# Tuning an antibody Fv against a Bacillota PPC domain-containing protein

The starting design was an antibody Fv seated across the strands and loops of a PPC domain-containing protein from Bacillota. Every structure and binding effect described here was predicted by computation, and none was measured experimentally.

Target sequence: MEYKIFANGNEPVIALRLDPGDEMIASILEVGEKENIQAATIEGIGATDDVTIGIMDLNAKEYKLTHYTEPFEITAIAGNLSRKDGKAYLHSHINLGGVDGVVKGGHLDRCVISVTAEIFIRVIDGAIHRTYHDGIGINQMIF

Starting design: VH: QVQLVQSGAEVKKPGASVKVSCKAFGYKFTDHQIHWVRQAPGQGLEWVGWINPGLGYTNYAQKFQGRVTMTRDTSISTAYMELSRLRSDDTAVYYCARLGRTSPTLDIWGQGTMVTVSS VL: DIQMTQSPSSVSASVGDRVTIACRASESIKSYLNWYQQRPGKAPQLLIYAASNLASGVPSRFSGSGSGTDFTLTINSLQPEDFATYYCQQYLGTPVTFGGGTKLEIK

A model of the two together, with the target as the first chain:
């Protein structure tokens, strides 16, 4: 992967390119740690042929995961960076466009890039922290 | 029946190249990555890399970067791995394996191709 | 790279025994762990996926457990065909990495 930082006071914008074989979550988290990002928004597009998405099962308090190996266009990834236990934390959802024109989407658990991904990280001046919420089974933003 | 069938054993001298084939049967070849994994005699499994057979993109383990080339011919549903500048420690069984649908697993393996590098 | 450590490297056991094999990742891999069985002279075969799910056709005497960094494969009531080498493999990170293997031998 490669990225470039565009200066904007305390709220820089980072353009990130992922290459074939890069894993999207690990790549974004690497940037989040290296650049000491405390809060950011994330958006992007790309392509994958090795992707796992999830739907939260409220009874089990866990994601029901589905894996796909066919080629998909990543028509959208949307998410945010924050901190949990002092480490970068990524929460993101993805939409996958297939050859038949059907879109599949959900919580992103893993995404290996087949061609490229183009991601913009917009840093927010401030910090967002997360703590696990037992009642609903998620890592909740705290204000 | 879903299967991967590999080319036969090869004996090579140091400095030569070898090209191993892996023909897919019983599934849509372009829907699954093909991974290559090797096993030296008496040793464990070592990942070499993968190819996306639809578009021909590849990812290689750092150890093999610059010596391995993975290709495919989609018209005959066949993947290839070529390893150049062979040395004695490249002696191994080379497997191709398919990336599965229900989980990122190597769910179907070829029978293996023994490559022996000796003077 | 994510390092996978298997223990023990070998186990001697008798038919009918219960055997447990451990696999540890150098960092959290969630449940992105597979187990493979390799009989002598054969290609590896998928045994367990996503840490705990049996692959198709795998006998119920096999089970997997764990998440994060610590994983186990358990074989209940060992059968003659279970004498093989077992590999764990993580697939969260790139590159894919295997454990060093555990050879299960007849006592």

Numbering is sequential along each chain, and antibody residues are labelled heavy or light.

Heavy Q33 and N52 hydrogen-bonded to target D49, while CDR-H3 lay against target D50, H67, T69 and E70. Light K30 and Y32 engaged target D109, and the CDR-L3 backbone bonded to target R110. Both chains touched the target loop around G21. Each step modified the best design so far, called the parent.

## 1. Heavy L99R and light G93L

Heavy L99R with light G93L was predicted to bind better and became the parent. In CDR-H3, leucine had rested against target D50 and T69; arginine formed salt bridges with target D49 and D50 and bonded to the backbones of D49 and T69. Light L93 reached target E23 and A26, where glycine had made no lasting contact. Either gain might have outweighed the lost salt bridge between heavy R101 and target E70.

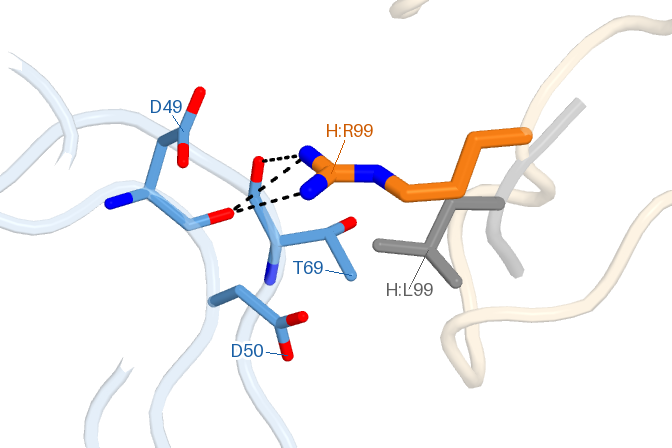
Heavy L99R near target D49, D50 and T69, with the old side chain gray, the new one orange and target residues blue. These views use one predicted model apiece and draw its polar contacts as dashes; the text counts only contacts that most of the models share.

## 2. Heavy N59Y/R99N/R101N

Heavy N59Y/R99N/R101N was computed to be favorable and was kept. Heavy Y59 lay against target G21, replacing a hydrogen bond to the P20 backbone. Heavy position 99 lost its salt bridges, and heavy N101 only grazed target H67 and T69. Heavy D31, however, gained backbone hydrogen bonds to target T69 and E70, which may have compensated.

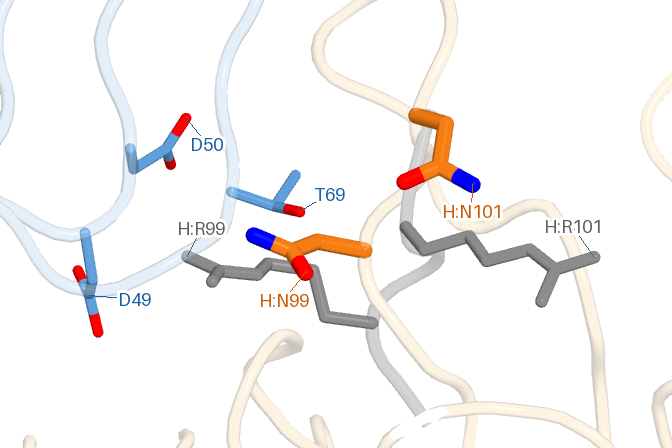
Heavy R99N/R101N beside target D49, D50 and T69.

## 3. Heavy Y59N and light Y91F

Combining heavy Y59N with light Y91F was expected to enhance affinity, and both were carried forward. The restored asparagine still touched target G21. Light F91 kept the backbone bond to target R110, which needs no ring hydroxyl, but no longer packed there. A new hydrogen bond from heavy N99 to target D50 possibly contributed.

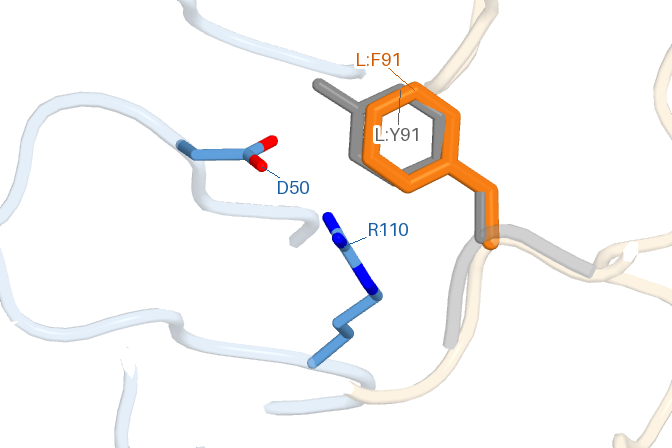
Light Y91F with target D50 and R110.

## 4. Light S31G/T94Y

Light S31G/T94Y was predicted to bind worse, so the parent stayed. Neither residue at light position 31 made steady target contact. In CDR-L3, tyrosine reached target V112 and D50 but gave up threonine's hydrogen bond to the G21 backbone. Heavy W50 and Y57 also lost target P20, suggesting that the larger side chain disturbed the fit along this loop.

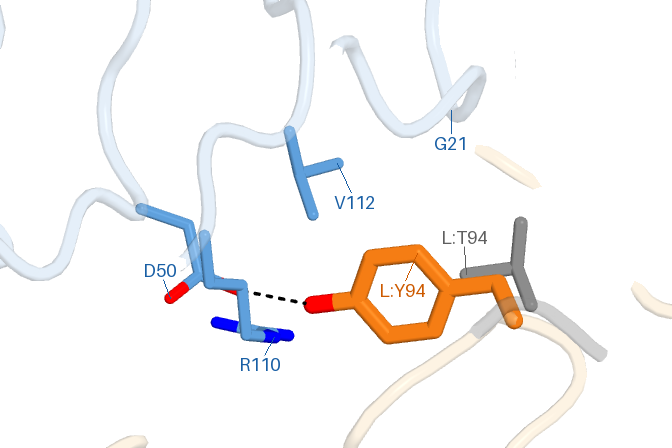
Light T94Y among target G21, D50, R110 and V112.

## 5. Heavy D31S and light T94R

Heavy D31S with light T94R was computed to be strongly unfavorable and was dropped. In CDR-H1, serine retained only the backbone bond with target E70. Light R94 formed a salt bridge with target D50 but brought positive charge close to target R110. As in step 4, the hydrogen bond to target G21 and packing against P20 disappeared, a plausible shared cost.

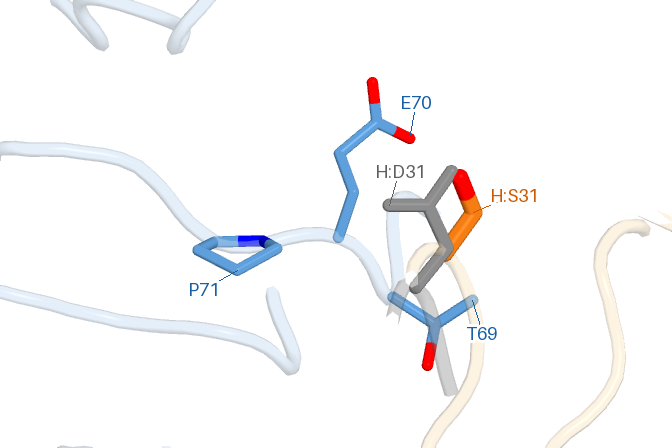
Heavy D31S beside target T69, E70 and P71.

## 6. Heavy Y57V and light L92V

Together, heavy Y57V and light L92V were predicted to be harmless but no better, leaving the parent unchanged. In CDR-H2, valine kept contact with target P20 and lost V115. Light V92 preserved the backbone bond to target R110 without leucine's packing. Both lost contacts appeared dispensable.

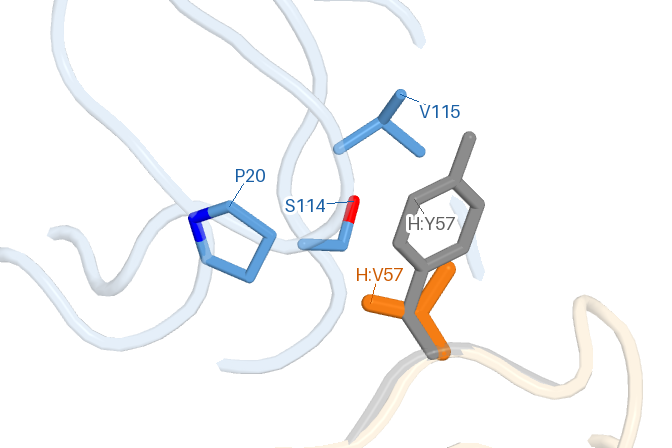
Heavy Y57V near target P20, S114 and V115.

## 7. Heavy N101T and light L92G

Heavy N101T plus light L92G was expected to reduce affinity sharply and was rejected. Heavy T101, like asparagine, scarcely reached the target. Light G92 kept the backbone bond to target R110, as valine had, while heavy Y57 lost target P20. These contacts did not readily explain so large a penalty; glycine may have made CDR-L3 too flexible.

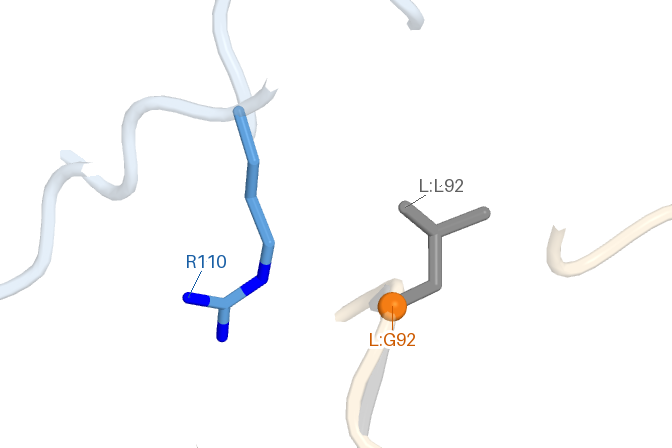
Light L92G beside target R110.

## 8. Heavy P104A and light L92V

The pairing of heavy P104A and light L92V was predicted to be very harmful and was discarded. Heavy P104 had nestled against target H67 and R110, and light L92 against R110, but the variant could not be placed reliably. Because light L92V was tolerated in step 6, losing proline's packing or rigidity was the likelier cause.

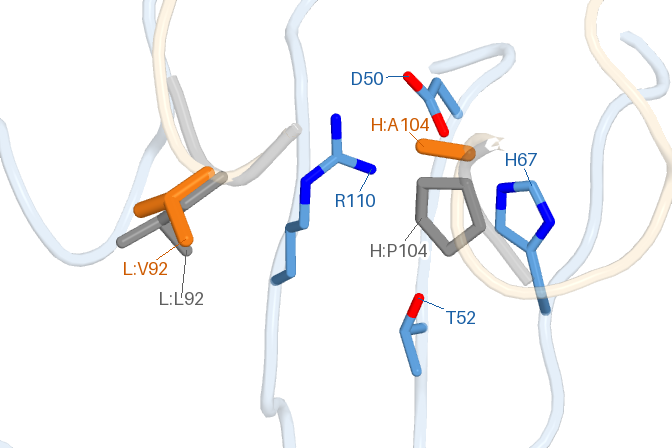
Heavy P104A and light L92V laid onto the parent's pose, with target D50, T52, H67 and R110.

## 9. Heavy Y57A/G100Q and light Y32N

With heavy Y57A/G100Q and light Y32N, the Fv was predicted to bind far worse, and the parent stood. Previously, heavy Y57 had covered target P20 and V115, the heavy G100 backbone had bonded to target H67, and light Y32 had engaged target D109 and R110. No dependable pose emerged, and the three effects could not be separated.

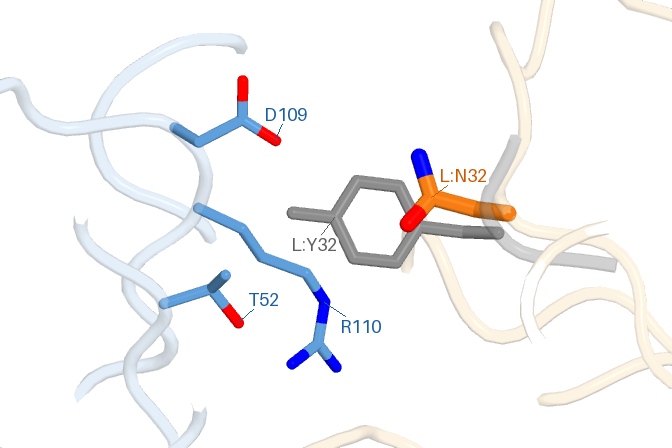
Light Y32N laid onto the parent's pose, with target T52, D109 and R110.

## 10. Light Y32Q

Light Y32Q alone was computed to be highly unfavorable and was not kept. This CDR-L1 tyrosine had hydrogen-bonded to target D109 while packing against D109 and R110. The variant's placement was uncertain, but glutamine can also form hydrogen bonds, so the ring's shape and reach probably mattered.

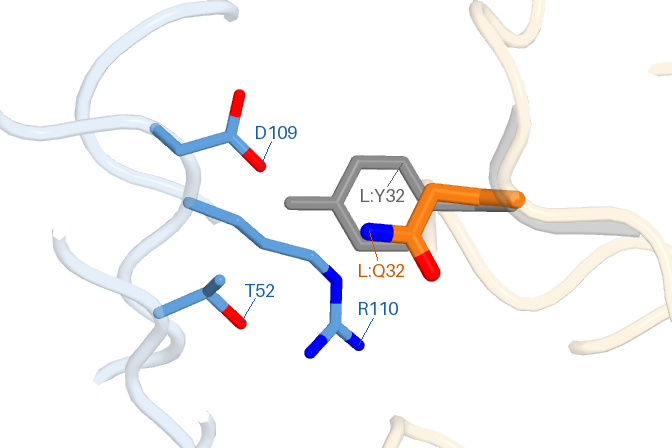
Light Y32Q near target T52, D109 and R110.

## 11. Heavy N52L and light K30D/L93T

Heavy N52L with light K30D/L93T was expected to reduce affinity greatly and was set aside. No trustworthy pose was obtained, though chemistry suggested several costs. Leucine could not reproduce the hydrogen bond from heavy N52 to target D49, light K30D reversed a charge paired with target D109, and light L93T shortened the side chain touching target E23.

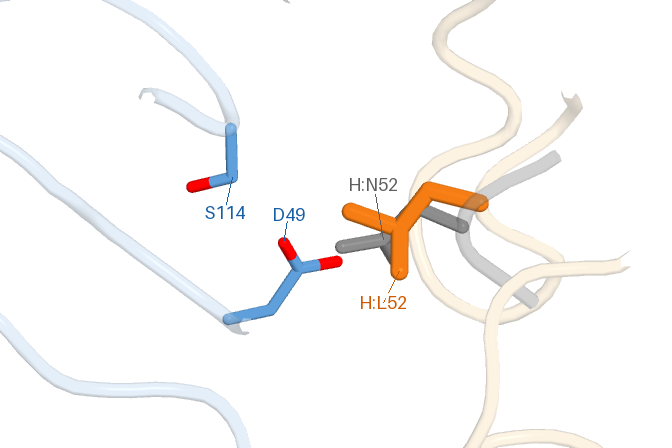
Heavy N52L near target D49 and S114.

## 12. Heavy S103L

Heavy S103L was predicted to be severely harmful, so serine stayed. Its backbone had hydrogen-bonded to target H67, whereas leucine merely brushed target T52, L65 and H67. The added bulk may have displaced CDR-H3 without supplying useful packing.

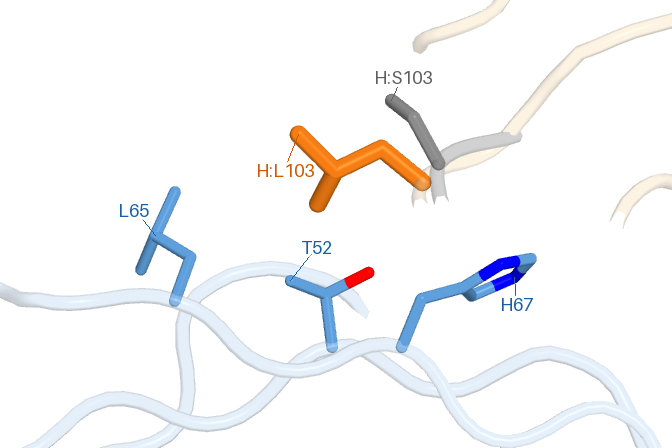
Heavy S103L beside target T52, L65 and H67.

## 13. Heavy N101R

Heavy N101R was predicted to be helpful and gave the next parent. Where asparagine had hardly touched, arginine hydrogen-bonded with target H67, lay along Y68 and formed a salt bridge with E70. Its length and charge apparently outweighed the lost bond between heavy S103 and target H67.

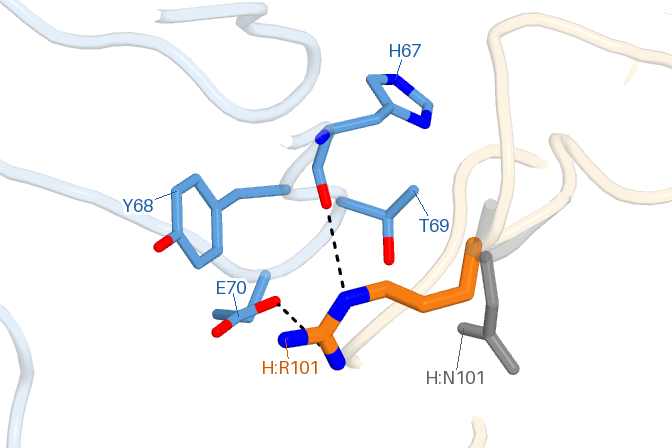
Heavy N101R with target H67, Y68, T69 and E70.

## 14. Heavy N99L/T102S

Heavy N99L/T102S was computed to be favorable and was adopted. Leucine exchanged asparagine's hydrogen bond to target D50 for packing against D50, H67 and T69. Heavy S102, like threonine, only skimmed target H67. Broader packing was a plausible explanation, although neither mutation was tested alone.

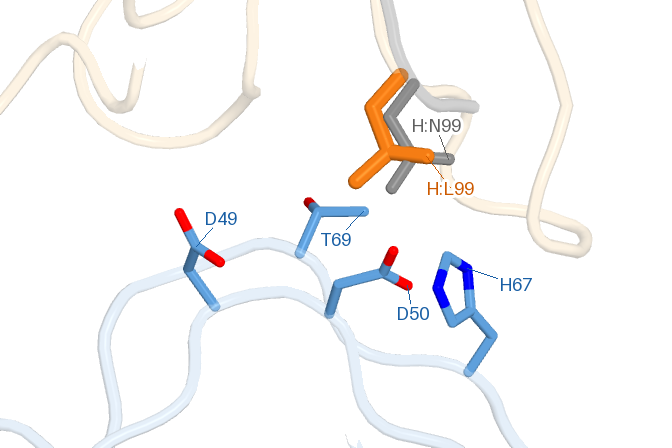
Heavy N99L among target D49, D50, H67 and T69.

## The resulting design and the target's preferences

Step 14 gave the best design overall: VH: QVQLVQSGAEVKKPGASVKVSCKAFGYKFTDHQIHWVRQAPGQGLEWVGWINPGLGYTNYAQKFQGRVTMTRDTSISTAYMELSRLRSDDTAVYYCARLGRSSPTLDIWGQGTMVTVSS VL: DIQMTQSPSSVSASVGDRVTIACRASESIKSYLNWYQQRPGKAPQLLIYAASNLASGVPSRFSGSGSGTDFTLTINSLQPEDFATYYCQQFLLTPVTFGGGTKLEIK

It was predicted to bind far better than the start, in a confidently modelled pose. Heavy positions 59, 99 and 101 had reverted, leaving only heavy T102S and light Y91F/G93L, whose individual contributions remained unresolved.

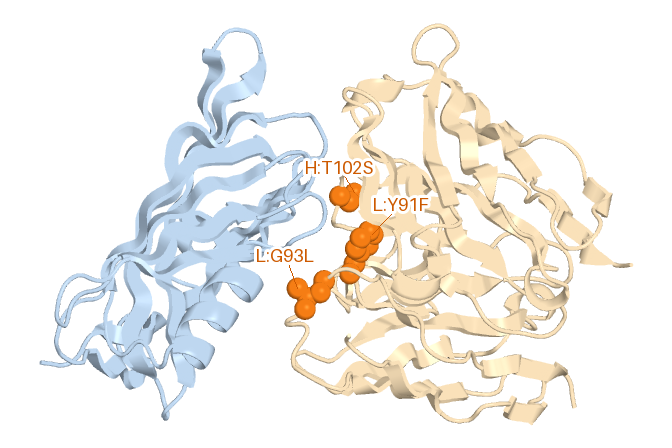
The final complex, with the target pale blue, the binder pale orange and side chains that differ from the start as orange spheres.

Around target D109 and R110, the predictions favored an aromatic light Y32, accompanied in the best design by a positive light K30 and backbone bonds from light F91 and L92. Polar heavy Q33 and N52 served target D49, heavy D31 met target T69 and E70, and nonpolar light L93 reached target E23.

Along target H67 to T69, the predictions favored a long, basic heavy R101, although its salt bridge was absent from the final model, and a small heavy S103. Combined mutations also pointed to nonpolar heavy L99, rigid heavy P104 and, at target G21, compact, hydrogen-bonding light T94.

The clearest changes to avoid were glutamine at light 32 and leucine at heavy 103. Less directly, the predictions argued against bulky residues at light 94, glycine at light 92 and a negative charge facing target D109.